A binder for this site on a NUDIX domain-containing protein from Alkalicoccobacillus has to satisfy several kinds of chemistry at once. Much of the surface is loop, where acidic, basic and aromatic side chains mix with exposed backbone. Covering its polar groups means replacing the water around them with suitable partners.

The target sequence: MSSSFRVRAGAFIIQDDAILLIKYQDESGFHYNLPGGGIHFEESLDEALKRELKEEASVDVIVGGLAFVYEYLPHLNESRYGDCPSLQFIFKCRIMDDQKPELPANPDPYQIGVVWMPLCQLSQIKLYPNLSTHLIIHAKTPKYIPYIKEQDIQ

The starting antibody Fv: VH: QVQLVQSGAEVKKPGSSVKVSCKASGGSFDDYMISWVRQAPGQGLEYLGWILPVNGFAKYNEKFKGRVTITADKSTSTAYMELSSLRSEDTAVYYCARDSDDTLTGDPLAYWGQGTMVTVSS VL: DVVMTQSPLSLPVTLGQPASISCRSSQSLVDRRGDTLLYWFQQRPGQSPRRLIYKVSNRDSGVPDRFSGSGSGTDFTLKISRVEAEDVGVYYCMQSAQFPWTFGQGTKLEIK

In silico complex, binder last:
Amino acid sequence: MSSSFRVRAGAFIIQDDAILLIKYQDESGFHYNLPGGGIHFEESLDEALKRELKEEASVDVIVGGLAFVYEYLPHLNESRYGDCPSLQFIFKCRIMDDQKPELPANPDPYQIGVVWMPLCQLSQIKLYPNLSTHLIIHAKTPKYIPYIKEQDIQ
Amino acid sequence: QVQLVQSGAEVKKPGSSVKVSCKASGGSFDDYMISWVRQAPGQGLEYLGWILPVNGFAKYNEKFKGRVTITADKSTSTAYMELSSLRSEDTAVYYCARDSDDTLTGDPLAYWGQGTMVTVSS
Amino acid sequence: DVVMTQSPLSLPVTLGQPASISCRSSQSLVDRRGDTLLYWFQQRPGQSPRRLIYKVSNRDSGVPDRFSGSGSGTDFTLKISRVEAEDVGVYYCMQSAQFPWTFGQGTKLEIK
């Protein structure tokens, strides 16, 4: 009868002009995501980010300000990321202390790494969702918090 | 430079198992997908499955229905393919292959082993 | 499974003349980011396969520029502008858009 609607949180973490991404390999080759995921029942967005960064990258983070919001509409992109529509809130985060991101002990089956991707290489990779331009702009002008619709990124 | 060296030819009886090894050298092992492909005499190429050595996750062509097992040993930089319940139709050259070194896109089957002939006969 | 259909299956060619091999897929090979996951391999007699072309049109390192790939959607072509004696062998297309990955039947290139 009814489909669910997900709220997701993503982390925007920059050090030395590189952004932290989760690297996957599947049948189609490499792709990359911002660290993050869907919120759980009774979980706030920043609680979800702290959990996801620990689960995906083995780091503790401090959650900062909102960078942008992305709306996923499956009917507009052939259900590329699944059939469930979502709003993804992407927050600027900072890794605590001198912790180094690394592949967790129990990674997702297709997760093969946690990488620092230089911003200048973002246009050359498969980033899902395709937010490369927005991530680069936000790194330069952090006061702007765009609402990004699926049709704005194809 | 990347090299994949496979174990030697084997002659097997129907109903038995075979395990073919694929030792990698000249590059990183853990970060790249290892694939297995076979070729029956005078026939084309058939994909068996792959493994991600970094986490041990493997995926198999359903045609083989649990008869194929792919594993990796990171300490020896070696992948293995085991095919059980052998039939005469499994007579083929078995190849391992690895992804290219391109860290941005990950294109498959760039480097190939020399092949291992497995003959199944009574 | 995605079916990959090659034509011709046998291709006799005079040295120095062009050759063209067709590959058709039963469904689109375009991935979520818009890349087309179509590959070409060469297998010389008695040797392992060698990748020639990745993602439709990109030549691998060490592949002569007389080899070119093209196509989109479900229809793809490998061309050899001037066939040389070392080009004898079987050519396979392959898709990696959907598991299991599948190959065409092969096209045997021979010198007349």

All structures and binding outcomes here are predictions from modeled complexes, not measurements. Numbering runs sequentially along each chain, without an antibody scheme. Binder residues are marked VH or VL, and unmarked residues belong to the target. Each round is compared with the working design, the best one so far.

Round 1 is VH T103W/VL S96Y, and the bottom line is poorer predicted binding. Beforehand, the VH T103 backbone hydrogen-bonds to K23 and Y32, while VL S96 only grazes E27. Two large aromatics may be hard to accommodate, but the variant cannot be placed reliably enough to tell.

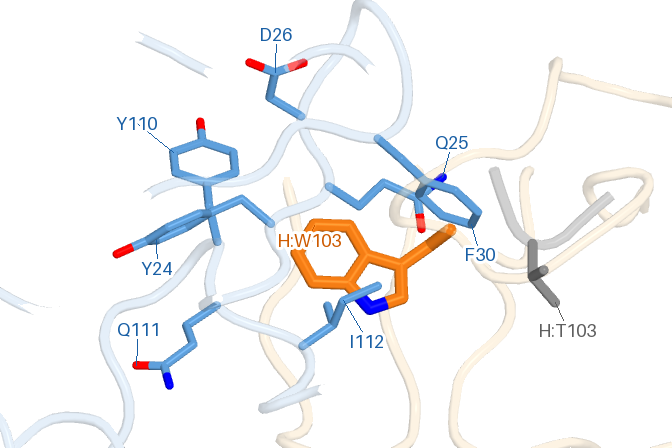
VH T103W laid onto the earlier pose near Q25, F30 and Y110, with the old side chain gray, the new one orange and target residues blue. In every panel, a dashed line is a polar contact in that particular model; the discussion ignores those that don't recur across predictions.

In round 2, the one-word forecast for VH K59E/VH L104V is worse. The first substitution reverses a charge that pairs with E27, and the second shortens a leucine resting against M117, Q124 and I125. Either could hurt, though the new binding geometry is uncertain.

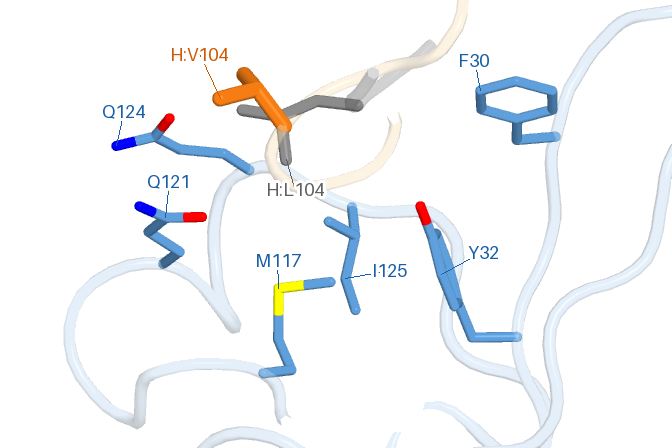
VH L104V beside M117, Q121, Q124 and I125.

When VH G106M is modeled in round 3, the complex is destabilized. The glycine sits just within reach of Q25, G29 and F30. No dependable pose emerges with methionine, so a lack of room for its long side chain is only a guess.

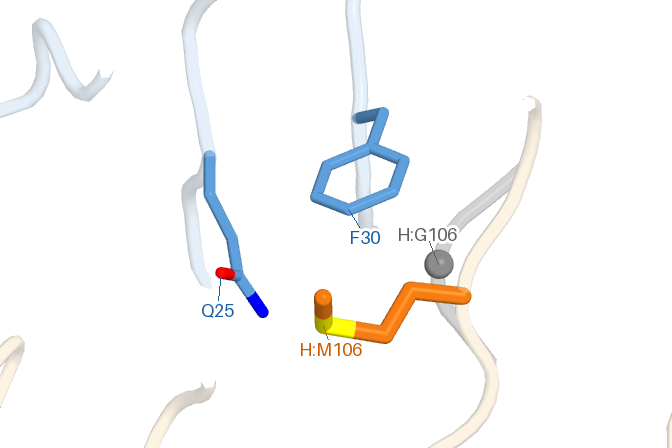
VH G106M with Q25 and F30.

Under VL W101K, in round 4, predicted affinity goes up sharply. The tryptophan in CDR-L3 lies against E27, whereas lysine forms a salt bridge with it, plausibly a better match for a carboxylate. Nearby, VH W50 gains a hydrogen bond to E27, and VH K59 trades its own E27 salt bridge for a hydrogen bond to Y110. This becomes the working design.

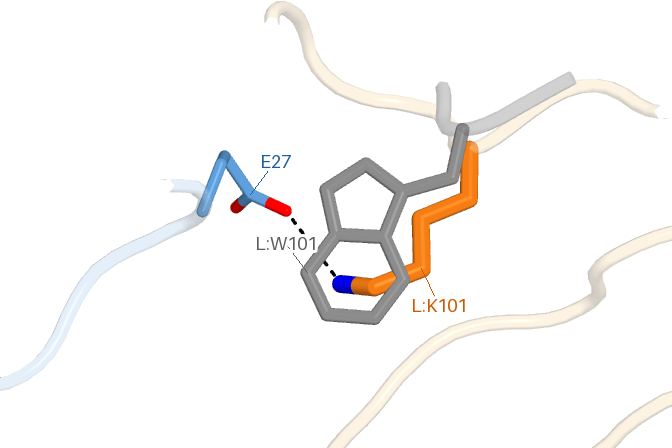
VL W101K next to E27.

Should the binder carry VH L104D, as in round 5, its affinity is expected to fall steeply. Of the leucine's partners M117, Q124 and I125, aspartate keeps only I125, and neighboring VH T103 loses both backbone hydrogen bonds. This largely nonpolar patch probably offers little compensation for stripping water from a charge.

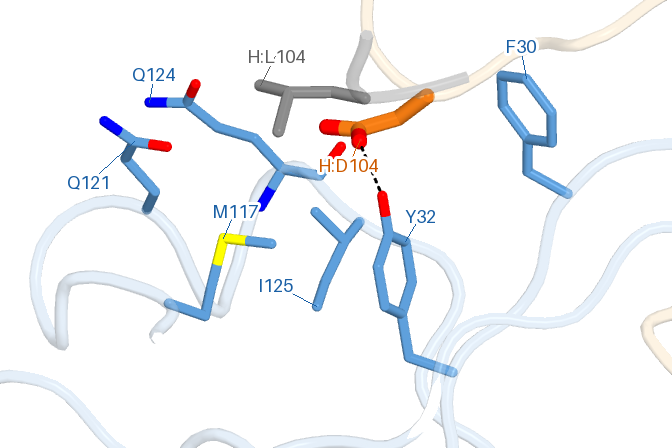
VH L104D among Y32, M117, Q124 and I125.

Round 6 brings VH G106A/VL R33F, which seems to help binding in the model. Alanine rests on F30, which glycine hardly reaches. In CDR-L1, phenylalanine gives up the arginine's Y128 contact and hydrogen bond to the I125 backbone, keeps K126, and adds S28 and H31.

Around it, VL D31 gains a hydrogen bond to S28, and VL R32 gains one to H31 plus a salt bridge to D26. Backbone bonds from VH T103 to K23 and VH T105 to F30 are lost. Neither substitution can be credited alone, and both enter the working design.

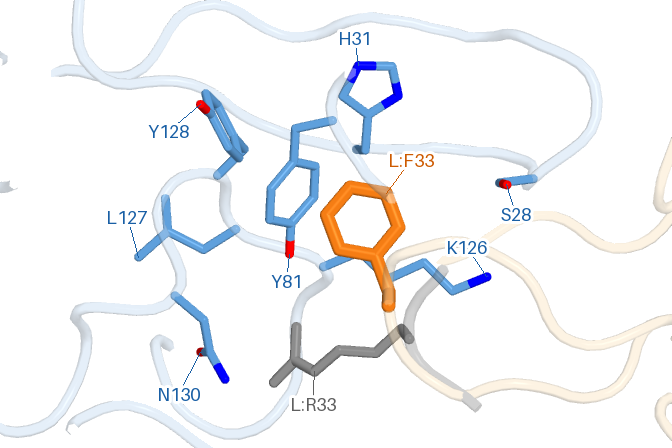
VL R33F with S28, H31, K126 and Y128.

The bottom line on round 7, VL D31W/VL F99R, is much poorer predicted binding. Tryptophan removes a carboxylate that bonds to S28 and pairs with K126, while arginine replaces a ring lying against E27. The variant has no trustworthy pose to show which matters more.

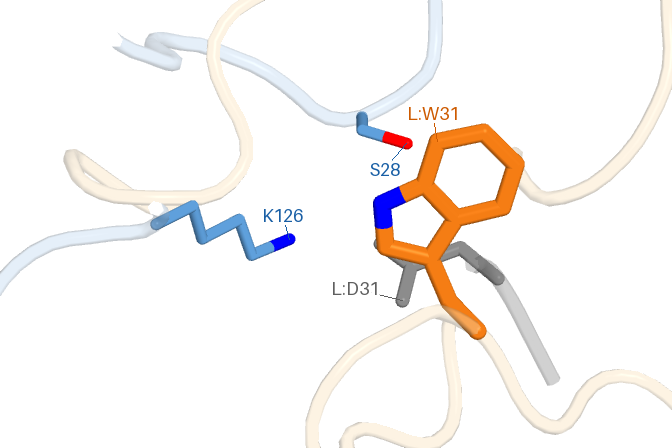
VL D31W laid onto the earlier pose beside S28 and K126.

Summed up in a word, the prediction for VH L104T/VL D35W in round 8 is worse. Threonine touches only I125, where leucine also reaches M117, Q121 and Q124. Tryptophan stays against K126 but cannot preserve the aspartate's salt bridge. The VL D31 bond to S28 and VL R32 bridge to D26 also go, although VH K59 pairs with E27 again.

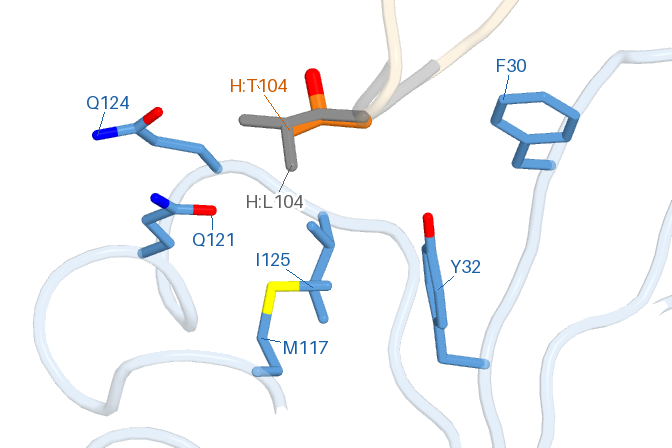
VH L104T facing M117, Q121, Q124 and I125.

Modeling VH L52N/VH T103P in round 9 gives a less stable complex. Asparagine exchanges the leucine's packing against Q25, Y110 and I112 for a hydrogen bond to Q25, and VH F57 loses touch with Y110. Proline keeps the backbone bond to Y32. Lost packing in CDR-H2 is a plausible cause, but proline may have its own cost.

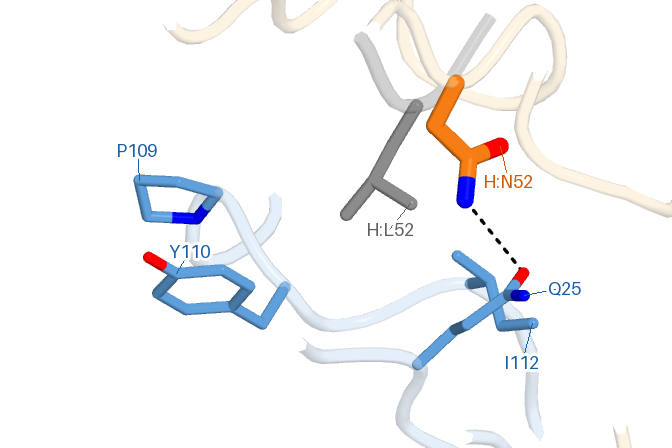
VH L52N near Q25, Y110 and I112.

With VL R32L/VL S96R in round 10, computed affinity goes far down. Leucine retains R80 but loses Y81, the D26 salt bridge and the H31 hydrogen bond. The new arginine keeps the serine's bond to the E27 backbone and adds contact with S28. The damage appears to spread, as VL D31 loses its bond to S28, VL F33 leaves H31, and VH T103 loses its bond to Y32.

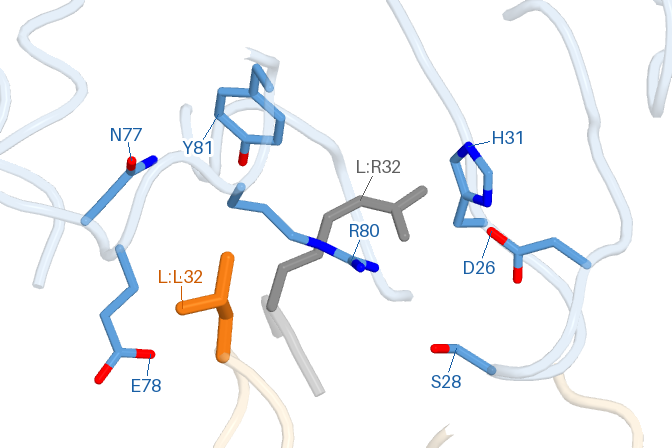
VL R32L with D26, H31, R80 and Y81.

If the binder takes on VH L52I/VL S96K, in round 11, its affinity is predicted to fall a long way. Isoleucine holds Q25 and I112 but misses Y110, and lysine forfeits the bond to the E27 backbone. Despite some new contacts elsewhere, hydrogen bonds from VH D99 to Q25 and VH T103 to Y32 disappear. Even an isomer of leucine may be a poor fit here.

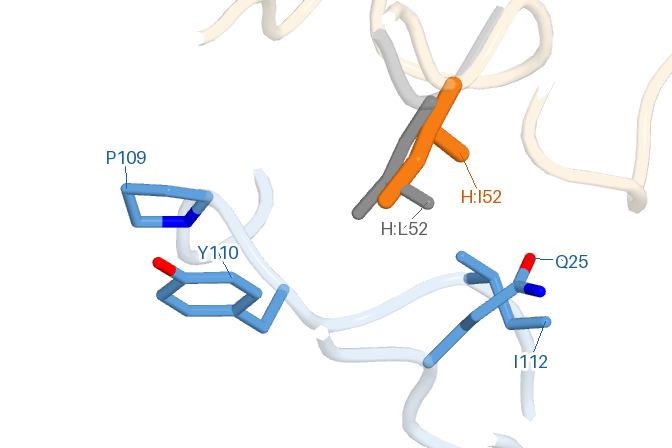
VH L52I beside Q25, Y110 and I112.

The note on round 12, VH V54M/VL F99K, is that it seems to hurt modeled binding. Both positions keep their partners, I112 and E27 respectively, and the lysine makes no salt bridge. The cost may be indirect: alongside gains elsewhere, VH L52 leaves I112, and hydrogen bonds from VH N55 to the Q111 backbone and VL D31 to S28 break.

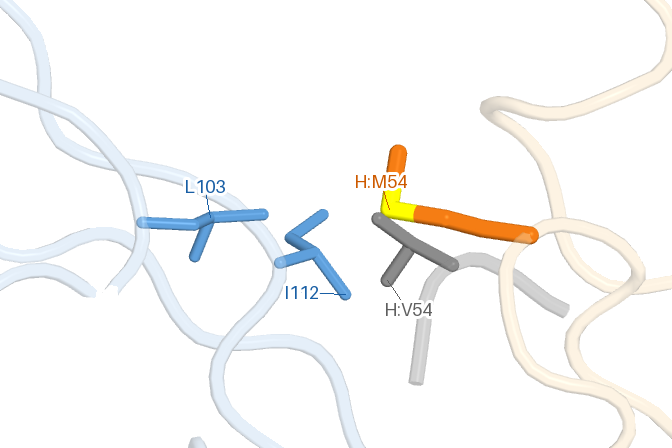
VH V54M near the target's L103 and I112.

For VH D102S/VL K101R in round 13, the upshot is improved predicted binding. Serine, like the aspartate before it, merely brushes F30. Arginine replaces the lysine's E27 salt bridge with a hydrogen bond to that residue's backbone. The VH M33 backbone gains a bond to Q25 and VL F33 reaches L127, while the VL D31 bond to S28 and VL R32 bridge to D26 are lost. These mixed changes do not clearly explain the gain. Both substitutions join the working design.

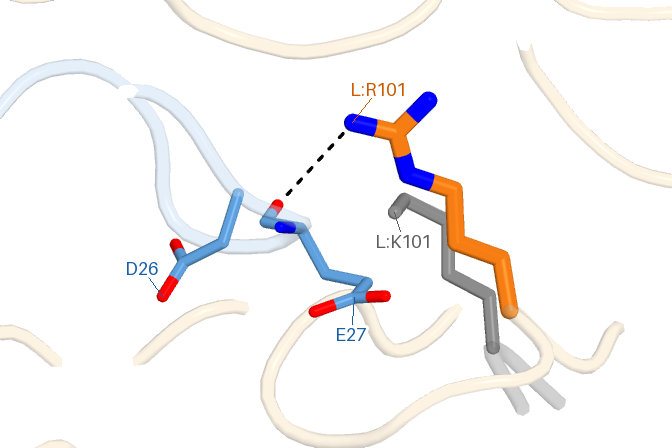
VL K101R with D26 and E27.

Round 14 tries VH L52V/VL S96N, and the prediction, in brief, is far worse. Valine, like isoleucine, misses Y110, and VH N55 loses its bond to the P109 backbone. The new asparagine preserves the bond to the E27 backbone, so the visible losses lie in CDR-H2, though the two substitutions cannot be separated.

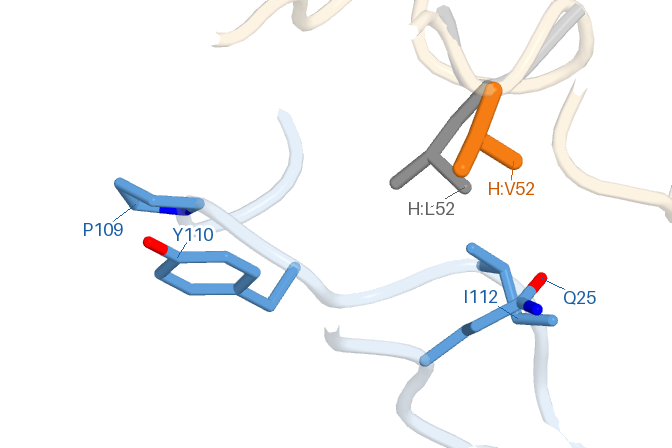
VH L52V among Q25, P109, Y110 and I112.

When VH A106S/VL K55E is modeled in round 15, the complex is essentially unaffected. Serine rests on F30 as alanine does. Glutamate removes a positive charge near K126 but scarcely touches it, perhaps explaining why little changes. Neither substitution is kept.

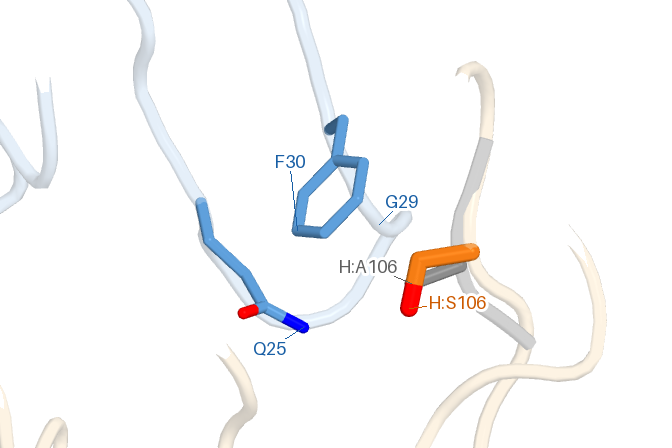
VH A106S beside Q25, G29 and F30.

The best design overall comes from round 13. It differs from the start by VH D102S/VH G106A/VL R33F/VL W101R and is predicted to bind far better.

Its sequence: VH: QVQLVQSGAEVKKPGSSVKVSCKASGGSFDDYMISWVRQAPGQGLEYLGWILPVNGFAKYNEKFKGRVTITADKSTSTAYMELSSLRSEDTAVYYCARDSDSTLTADPLAYWGQGTMVTVSS VL: DVVMTQSPLSLPVTLGQPASISCRSSQSLVDRFGDTLLYWFQQRPGQSPRRLIYKVSNRDSGVPDRFSGSGSGTDFTLKISRVEAEDVGVYYCMQSAQFPRTFGQGTKLEIK

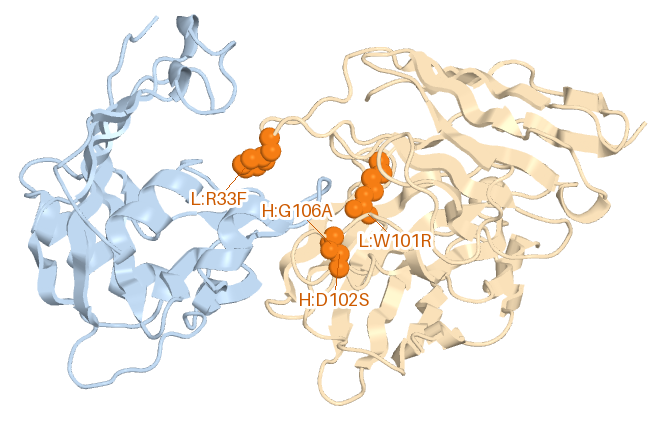
The final complex, with the target pale blue, the binder pale orange and side chains that differ from the start as orange spheres.

Around E27, the predictions favor a positive side chain at VL 101, where lysine gives the only gain traced to a single substitution and arginine serves in the best design. That preference does not extend to its neighbors: every variant replacing the small VL S96 or aromatic VL F99 fares worse, though always alongside another substitution. In CDR-L1, the favored set is acidic VL D31 and VL D35 for K126, VL R32 for H31, R80 and Y81, and aromatic VL F33 against H31, K126 and L127.

On VH, the predictions favor two leucines, VH L52 against Q25, Y110 and I112, and VH L104 across M117, Q121, Q124 and I125. Hydrogen bonds from VH N55, VH D99 and the VH T103 backbone support them, as do VH K59 beside E27 and a small alanine or serine at VH 106 against F30. The models argue against shortening or reshaping either leucine, putting an acid at VH 104 or a long side chain at VH 106, and trading the salt bridges to K126 for bulky rings.